Biochemist: The target is a transcriptional regulator from Alphaproteobacteria, possibly just one domain, and the binder is a nanobody.

Target: MFARLLETITDMQRDVGLADFTANEQQVYAAVVLLSNDTNEPVSIHDIRSHYLVRNIPMPTVYRSFNRLIGAEKITHIGGERSGLYAITA

Starting binder: EVQLQASGGGLVQAGGSLRLSCAASGRTGGPYGTAWFRQAPGKEREFVTAIYGSGDTISYTDSVKGRFTISRDNAKNTVYLEMNSLKPEDTAVYYCATAFIFDEYLVKYDDGYAYWGQGTQVTVSS

Predicted structure:
Amino acid sequence: MFARLLETITDMQRDVGLADFTANEQQVYAAVVLLSNDTNEPVSIHDIRSHYLVRNIPMPTVYRSFNRLIGAEKITHIGGERSGLYAITA
Amino acid sequence: EVQLQASGGGLVQAGGSLRLSCAASGRTGGPYGTAWFRQAPGKEREFVTAIYGSGDTISYTDSVKGRFTISRDNAKNTVYLEMNSLKPEDTAVYYCATAFIFDEYLVKYDDGYAYWGQGTQVTVSS
């Protein structure tokens, strides 16, 4: 069962275009997805940083991961640069 | 993804001036801030200065205050570092880096940046 779970996760990572991303980057992405599903609204940086998948990652690594995901257009900045709001890229 | 190219380094005598450029190309996910770091031989990379995408909030390390000026030209997607009154201690490879989330407390730590330009060498002779 564990080996099949790894195969499934690998396939899913490829399907959403995350195969080249680190585990920390994937955890940040997943937090945005999960928070977005709860509200169907843009998600605040504060809620993402506090999410259980993210809160134990060192803060510089969280920011680097976020910056990579935004630069790769997996996450989109909503509003102005100081809004602190994000959404999964459509 | 965004790609950065740092340029404008060179050899200059103490007291001289240089202007470094950091040109951004490729896709961006929104406004971004830019920082300059430098690394002297045998030393760790250190923060020099940063500018937000808006042009607001300029931070300078103490050793360069009053001598260096950071600016940006958004029409050219380029950030500049004007370096005046150069000292031999300014000799280093200068790197630019960009971030889409720009936190004033984390801006000076290089491990928060995902996108880096290649370095440009600045050498200040005495």
């Amino acid at each position: 069962m564990f080996a099949r779970l790894l195969e499934t996760i690998t396939d899913m990572q490829r399907d959403v275009g995350l195969a080249d991303f680190t585990a920390n980057e994937q955890q940040v992405y997943a937090a945005v997805v999960l928070l977005s599903n709860d509200t169907n609204e843009p998600v605040s940086i504060h809620d993402i940083r506090s999410h259980y998948l993210v809160r134990n990652i060192p803060m510089p690594t969280v920011y680097r991961s976020f910056n990579r995901l935004i630069g790769a257009e997996k996450i989109t900045h909503i509003g102005g640069e100081r809004s602190g709001l994000y959404a999964i890229t459509a | 993804e965004v790609q950065l190219q740092a340029s404008g380094g060179g050899l200059v005598q103490a007291g001289g001036s240089l202007r470094l450029s950091c040109a951004a190309s490729g896709r961006t996910g929104g406004p971004y801030g830019t920082a300059w770091f430098r690394q002297a031989p045998g030393k760790e990379r250190e923060f020099v200065t940063a500018i937000y995408g808006s042009g607001d909030t300029i931070s300078y390390t103490d050793s360069v205050k009053g001598r260096f000026t950071i600016s940006r030209d958004n029409a050219k997607n380029t950030v500049y570092l004007e370096m005046n009154s150069l000292k031999p201690e300014d000799t280093a490879v200068y790197y630019c880096a960009t971030a889409f989330i720009f936190d004033e407390y984390l801006v000076k730590y290089d491990d928060g940046y995902a996108y880096w330009g290649q370095g440009t060498q600045v050498t200040v002779s005495s």

How does it sit?

Structural biologist: Every structure and effect here is predicted, and none rests on measurement. Numbering is sequential along each chain. The binder's CDR3 lies along a target helix, with F100 and I101 against target N67, I70 and their neighbors, and A114 and Y115 against target R68. Binder E1 and R27 form salt bridges with target R68 and E73, while CDR2 hydrogen-bonds to target E81.

Biochemist: We begin with G to L at binder position 112. Which way does affinity shift?

Structural biologist: Sharply downward, by prediction. This CDR3 glycine hydrogen-bonds through its backbone to target R64 and N67. With leucine no reliable pose emerges, so perhaps the loop, as arranged here, cannot accommodate it. The starting design remains our baseline.

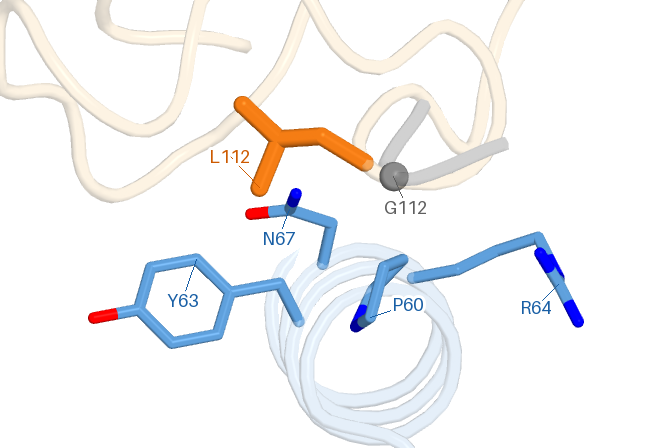
G to L at 112, overlaid on the earlier pose near target P60, Y63, R64 and N67, with the old side chain gray, the new orange and target residues blue. In every panel, a dashed line is a polar contact in that particular model; the text counts only contacts that most of the models share.

Biochemist: Do Y to N at 52, S to T at 54 and G to F at 112 make the binder less effective?

Structural biologist: Yes, far less, as modelled. Binder Y52 has no steady contact, but S54 bonds to target E81 and G112 to the helix. The variant has no dependable placement, and the mutations cannot be judged separately.

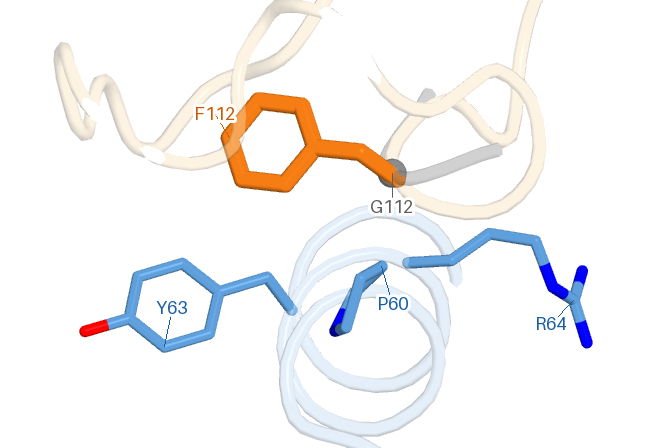
G to F at 112, with target P60, Y63 and R64.

Biochemist: Up, down or flat after G to L at 30, F to L at 100 and F to R at 102?

Structural biologist: Predicted binding is far down, with no convincing pose. Of these binder residues, only F100 holds the target steadily, at N67, I70 and G71. Losing its ring is a possible cause, though unproven.

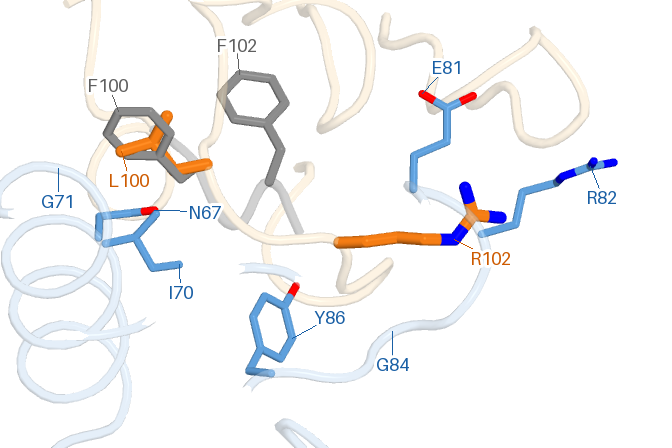
F to L at 100 and F to R at 102, with target N67, I70, G71 and E81.

Biochemist: Does S to R at 54 alone damage binding?

Structural biologist: It does; predicted binding suffers. The CDR2 serine hydrogen-bonds to target E81, whereas arginine only grazes it despite the complementary charge. Binder G112 also loses its backbone bond to target R64. We keep the baseline.

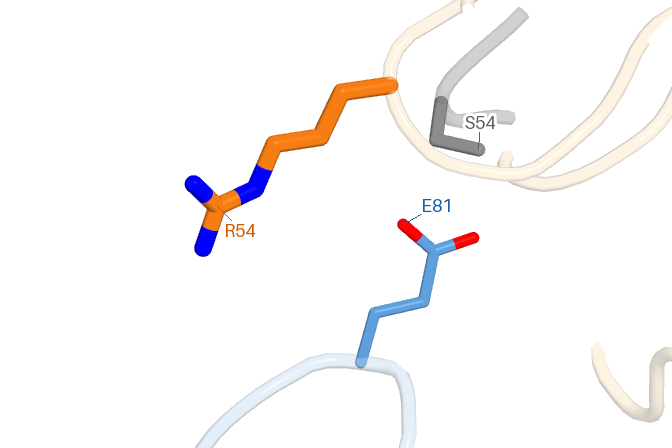
S to R at 54, with target E81.

Biochemist: Which direction for A to L at 114?

Structural biologist: Affinity likely drops steeply. This CDR3 alanine nestles against target N67 and R68, and leucine leaves the pose unresolved. I infer that a methyl group fits there and a branched chain crowds the helix.

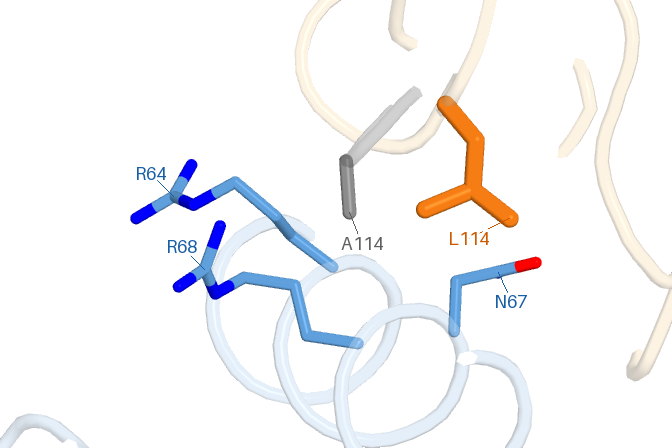
A to L at 114, with target R64, N67 and R68.

Biochemist: Is the binder less effective with G to S at 53, F to L at 100 and F to R at 102?

Structural biologist: Yes, much less in the prediction, and its placement is uncertain. Binder G53 normally offers a backbone bond to target E81. The other mutations repeat from step three, again removing the ring from the helix, but nothing isolates the cause.

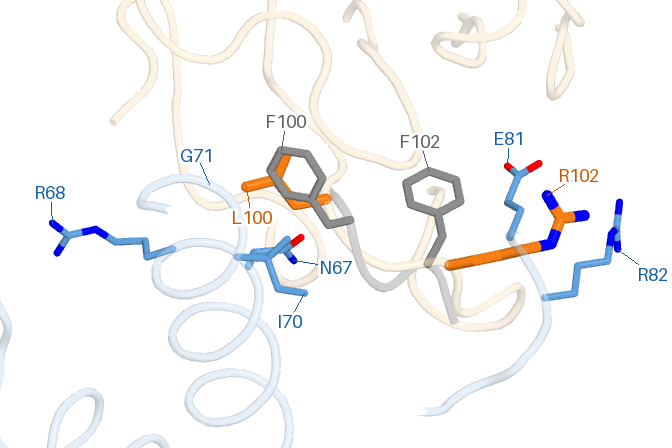
F to L at 100 and F to R at 102, with target N67, R68, I70, G71 and E81.

Biochemist: G to L at 30, S to R at 54 and F to R at 102: up, down or flat?

Structural biologist: Far down, computationally, with no trustworthy pose. The serine that bonds to target E81 is gone, but the other positions have no steady contacts to lose, so the size of the drop is unexplained.

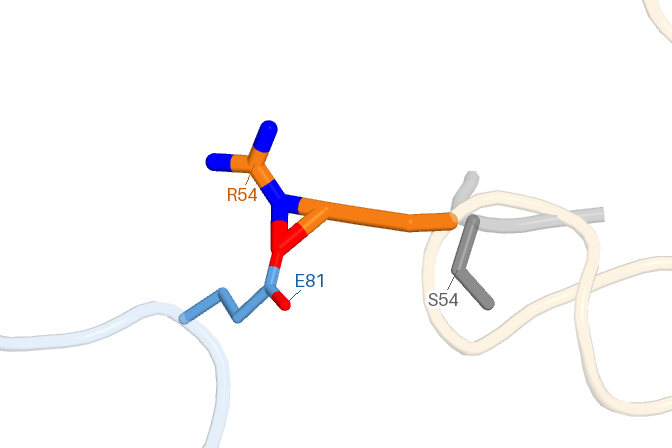
S to R at 54, with target E81.

Biochemist: Do G to L at 30, S to R at 54 and A to F at 99 damage binding?

Structural biologist: They don't; predicted binding improves, and all three enter the baseline. Neither L30 nor R54 touches the target steadily, and F99 only brushes target N67, as alanine does. Elsewhere, binder R27 gains a bond to the backbone of target I70, I101 reaches target I45, and A114 meets target R64, while F100 stops leaning on target N67. The effect looks indirect, perhaps through loop shape.

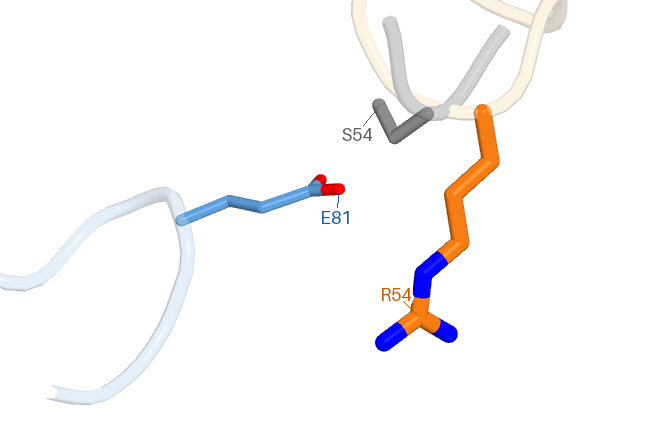
S to R at 54, with target E81.

Biochemist: From that baseline, where does affinity go with Y to R at 32, F to W at 102 and G to D at 112?

Structural biologist: It likely falls a long way. In the baseline, binder Y32 rests on target E81, F102 skims target Y63, and G112 bonds to target R64. The variant finds no clear pose, so I cannot assign blame.

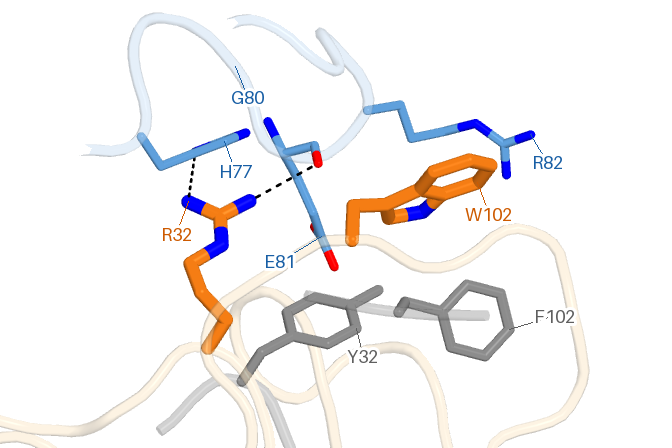
Y to R at 32 and F to W at 102, with target H77, G80, E81 and R82.

Biochemist: Do F to V at 102, G to S at 112 and Y to H at 115 make it less effective?

Structural biologist: Yes, the prediction is far poorer, with no reliable pose. Binder Y115 lies against target R68 and G71 and bonds to the backbone of R68 and A72. The shorter histidine might not span that site, though the other mutations could matter too.

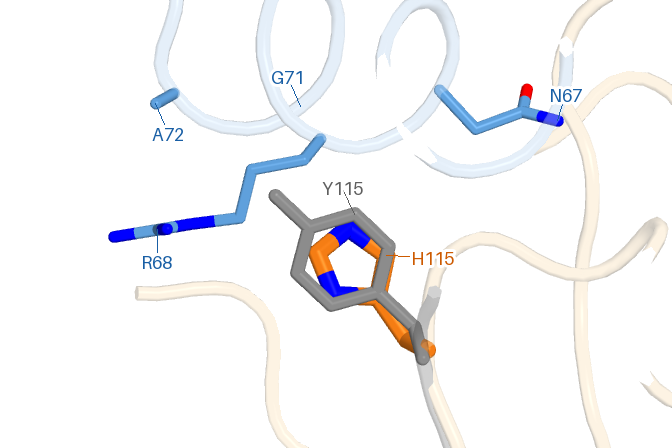
Y to H at 115, overlaid on the earlier pose near target N67, R68, G71 and A72.

Biochemist: Up, down or flat with F to I at 99, I to V at 101 and D to E at 103?

Structural biologist: Well down, as computed, although contacts persist. Binder I99 settles against target N67, and E103 stays on target Y63, adding a backbone bond. V101 keeps target Y63, F66 and Y86 and adds N67 and I70, but loses I45. Valine may fill that hydrophobic patch less deeply, yet the contacts hardly explain so large a drop.

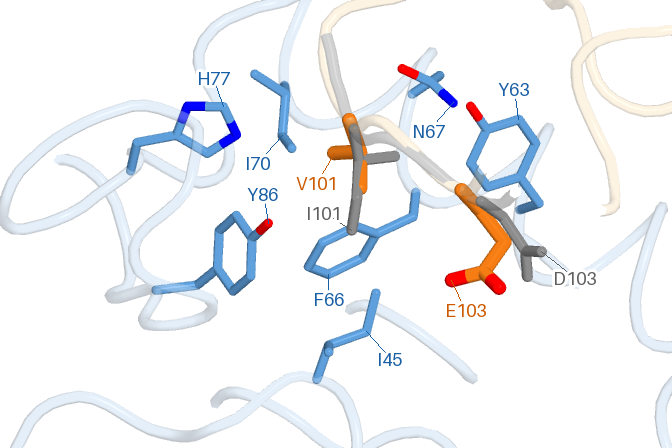
I to V at 101 and D to E at 103, with target I45, Y63, F66, N67, I70 and Y86.

Biochemist: Does D to N at 111 harm binding?

Structural biologist: It doesn't; predicted binding is about the same. Either side chain sits against target P60, and the bond to target R64 comes from the binder's backbone, so the charge seems dispensable. The baseline keeps aspartate.

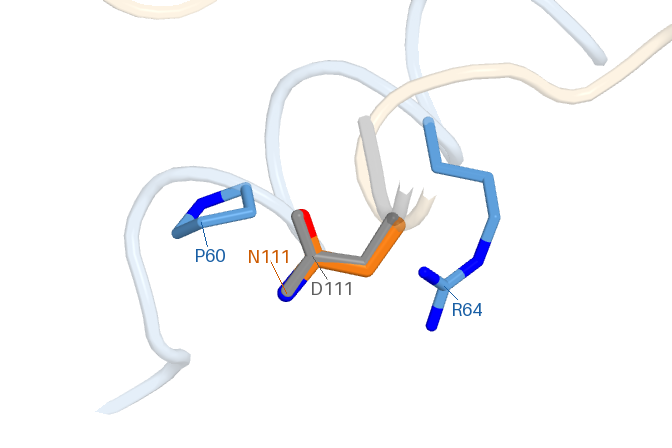
D to N at 111, with target P60 and R64.

Biochemist: Which way does F to W at 102 move affinity?

Structural biologist: Neither way; it is likely little changed. Both rings merely skim target Y63, so extra bulk apparently buys nothing. Nearby contacts shuffle, with binder I101 moving its backbone bond from target N67 to Y63. Phenylalanine stays.

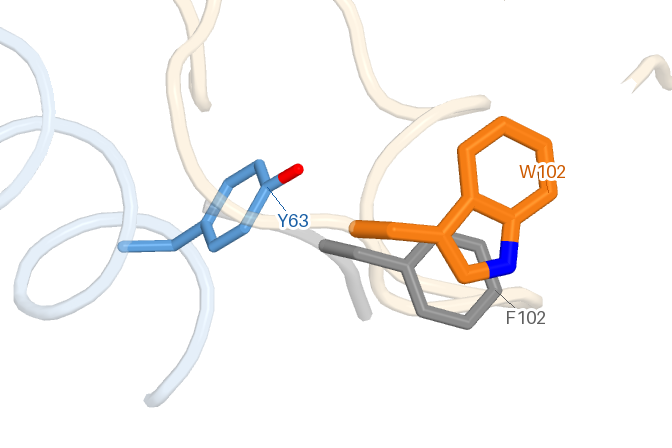
F to W at 102, with target Y63.

Biochemist: Is it less effective with R to K at 27, F to Y at 102 and Y to W at 113?

Structural biologist: Yes, far less by prediction, and the pose is indeterminate. Binder R27 touches target G71 and bonds to the backbone of I70, while F102 and Y113 hardly reach the target. Lysine may not reproduce arginine's bonding, but these conservative swaps are confounded.

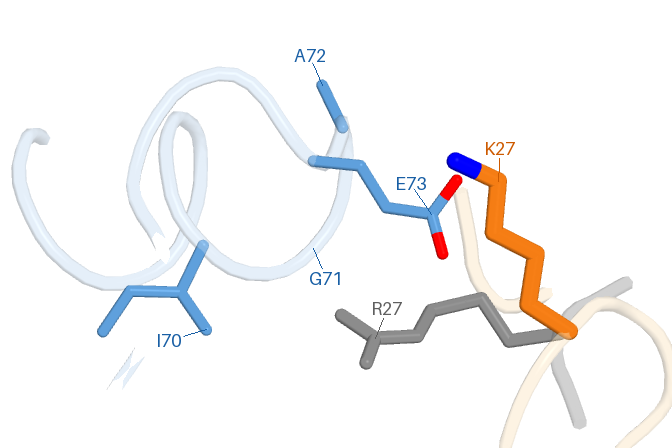
R to K at 27, overlaid on the earlier pose near target I70, G71, A72 and E73.

Biochemist: F to R at 102 by itself: up, down or flat?

Structural biologist: Up, in the prediction, and it joins the baseline. Where phenylalanine skims target Y63, arginine lies against target H77 and bonds to the backbone of E81, while its own backbone bonds to target Y86. A long polar chain seems to suit this strand and loop region. Binder Y105 also gains target M59 and Y63. This design differs from step seven's only by F99, so that residue evidently matters in this combination.

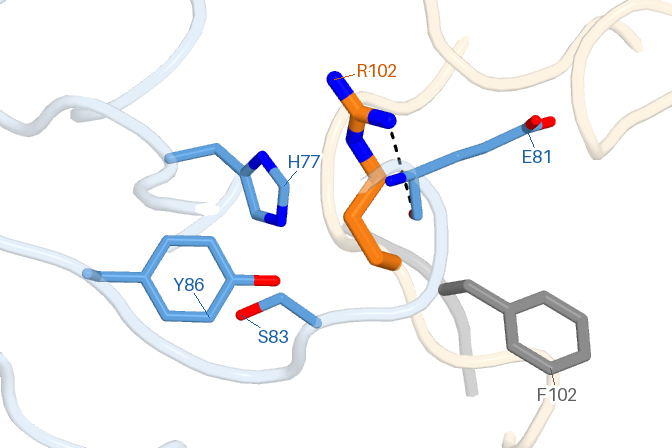
F to R at 102, with the old binder overlaid on the new pose near target H77, E81, S83 and Y86.

Biochemist: Does Y to D at 105 damage binding?

Structural biologist: It does; modelled binding suffers badly. The CDR3 tyrosine covers target M59 and Y63, whereas aspartate makes no lasting contact, and binder R102 loses target H77 and Y86. A short, charged group presumably suits that nonpolar surface poorly.

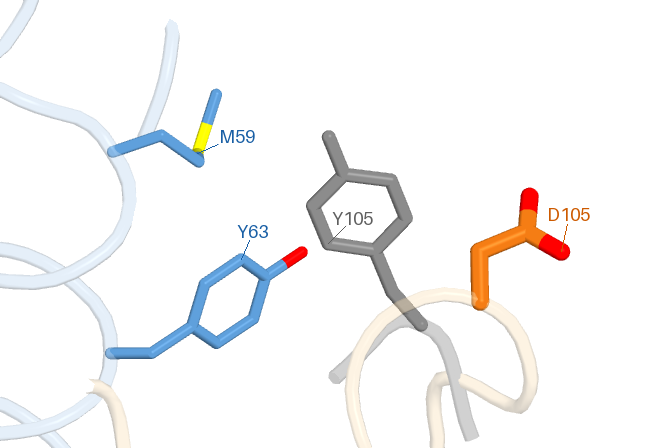
Y to D at 105, with target M59 and Y63.

Biochemist: Which direction for F to L at 100 alone?

Structural biologist: Affinity likely drops sharply, and no dependable pose remains. The ring lies over target I70 and G71, where glycine leaves room for a flat group to approach the helix. Leucine probably cannot match that fit, consistent with steps three and six.

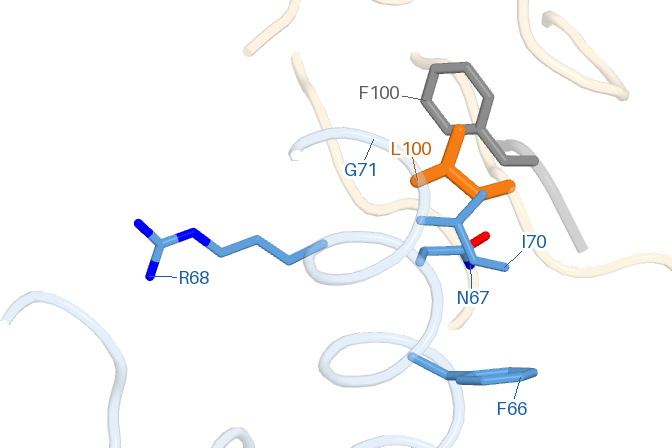
F to L at 100, overlaid on the earlier pose near target F66, N67, R68, I70 and G71.

Biochemist: Do G to S at 29, K to R at 108 and G to L at 112 make it less effective?

Structural biologist: No, it is predicted to be more effective, and all three are kept. Unlike the glycine it replaces, binder S29 engages target I70 and G71 with hydrogen bonds, as R27 lets go of them. Position 108 still has no steady contact. L112 keeps the backbone bond to target N67 and adds packing against P60 and Y63. The same leucine fares badly in step one, so its fit apparently depends on the surrounding sequence, and no single mutation can take the credit.

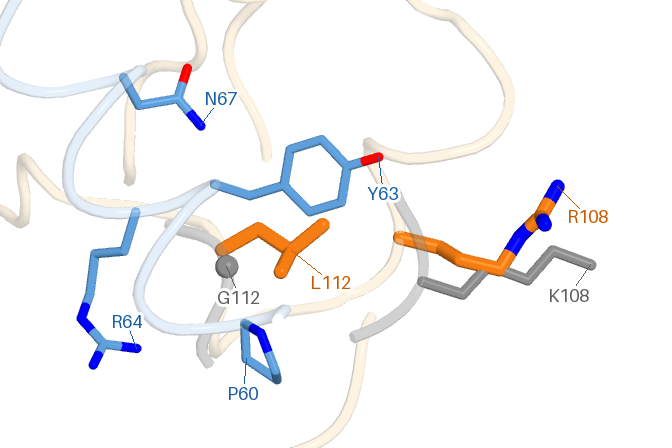
G to L at 112 and K to R at 108, with target P60, Y63, R64 and N67.

Biochemist: Which design comes out best overall?

Structural biologist: That last one, with far better predicted binding than the start and a confidently modelled interface. It carries S29, L30, R54, F99, R102, R108 and L112, and in its final model R54 forms a salt bridge with target E81.

Final binder: EVQLQASGGGLVQAGGSLRLSCAASGRTSLPYGTAWFRQAPGKEREFVTAIYGRGDTISYTDSVKGRFTISRDNAKNTVYLEMNSLKPEDTAVYYCATFFIRDEYLVRYDDLYAYWGQGTQVTVSS

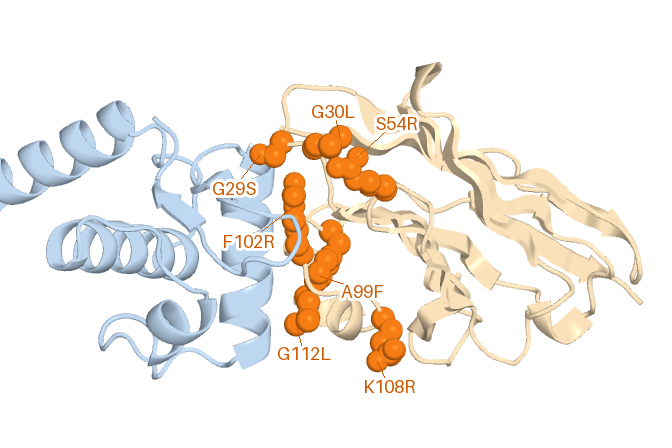
The whole final complex, with the target pale blue, the binder pale orange and side chains that differ from the start as orange spheres.

Biochemist: So what does this target want from a binder?

Structural biologist: The predictions favor a CDR3 fitted closely to the target helix from P60 to G71, with backbone bonds to N67 and R64. On the binder, they favor phenylalanine at 100, small alanine at 114, and long, polar arginine at 102, reaching target H77, in the company of F99. I101 and Y115 supply hydrophobic and aromatic packing, though neither is tested alone. Around that core, S29 bonds to the helix backbone, and E1 and R54 pair with target R68 and E81. Position 111 accepts aspartate or asparagine.

They disfavor leucine at 100 or 114 and aspartate in place of Y105. R54 and L112 each lower predicted binding when added alone to the starting design, so they are favored only in combination.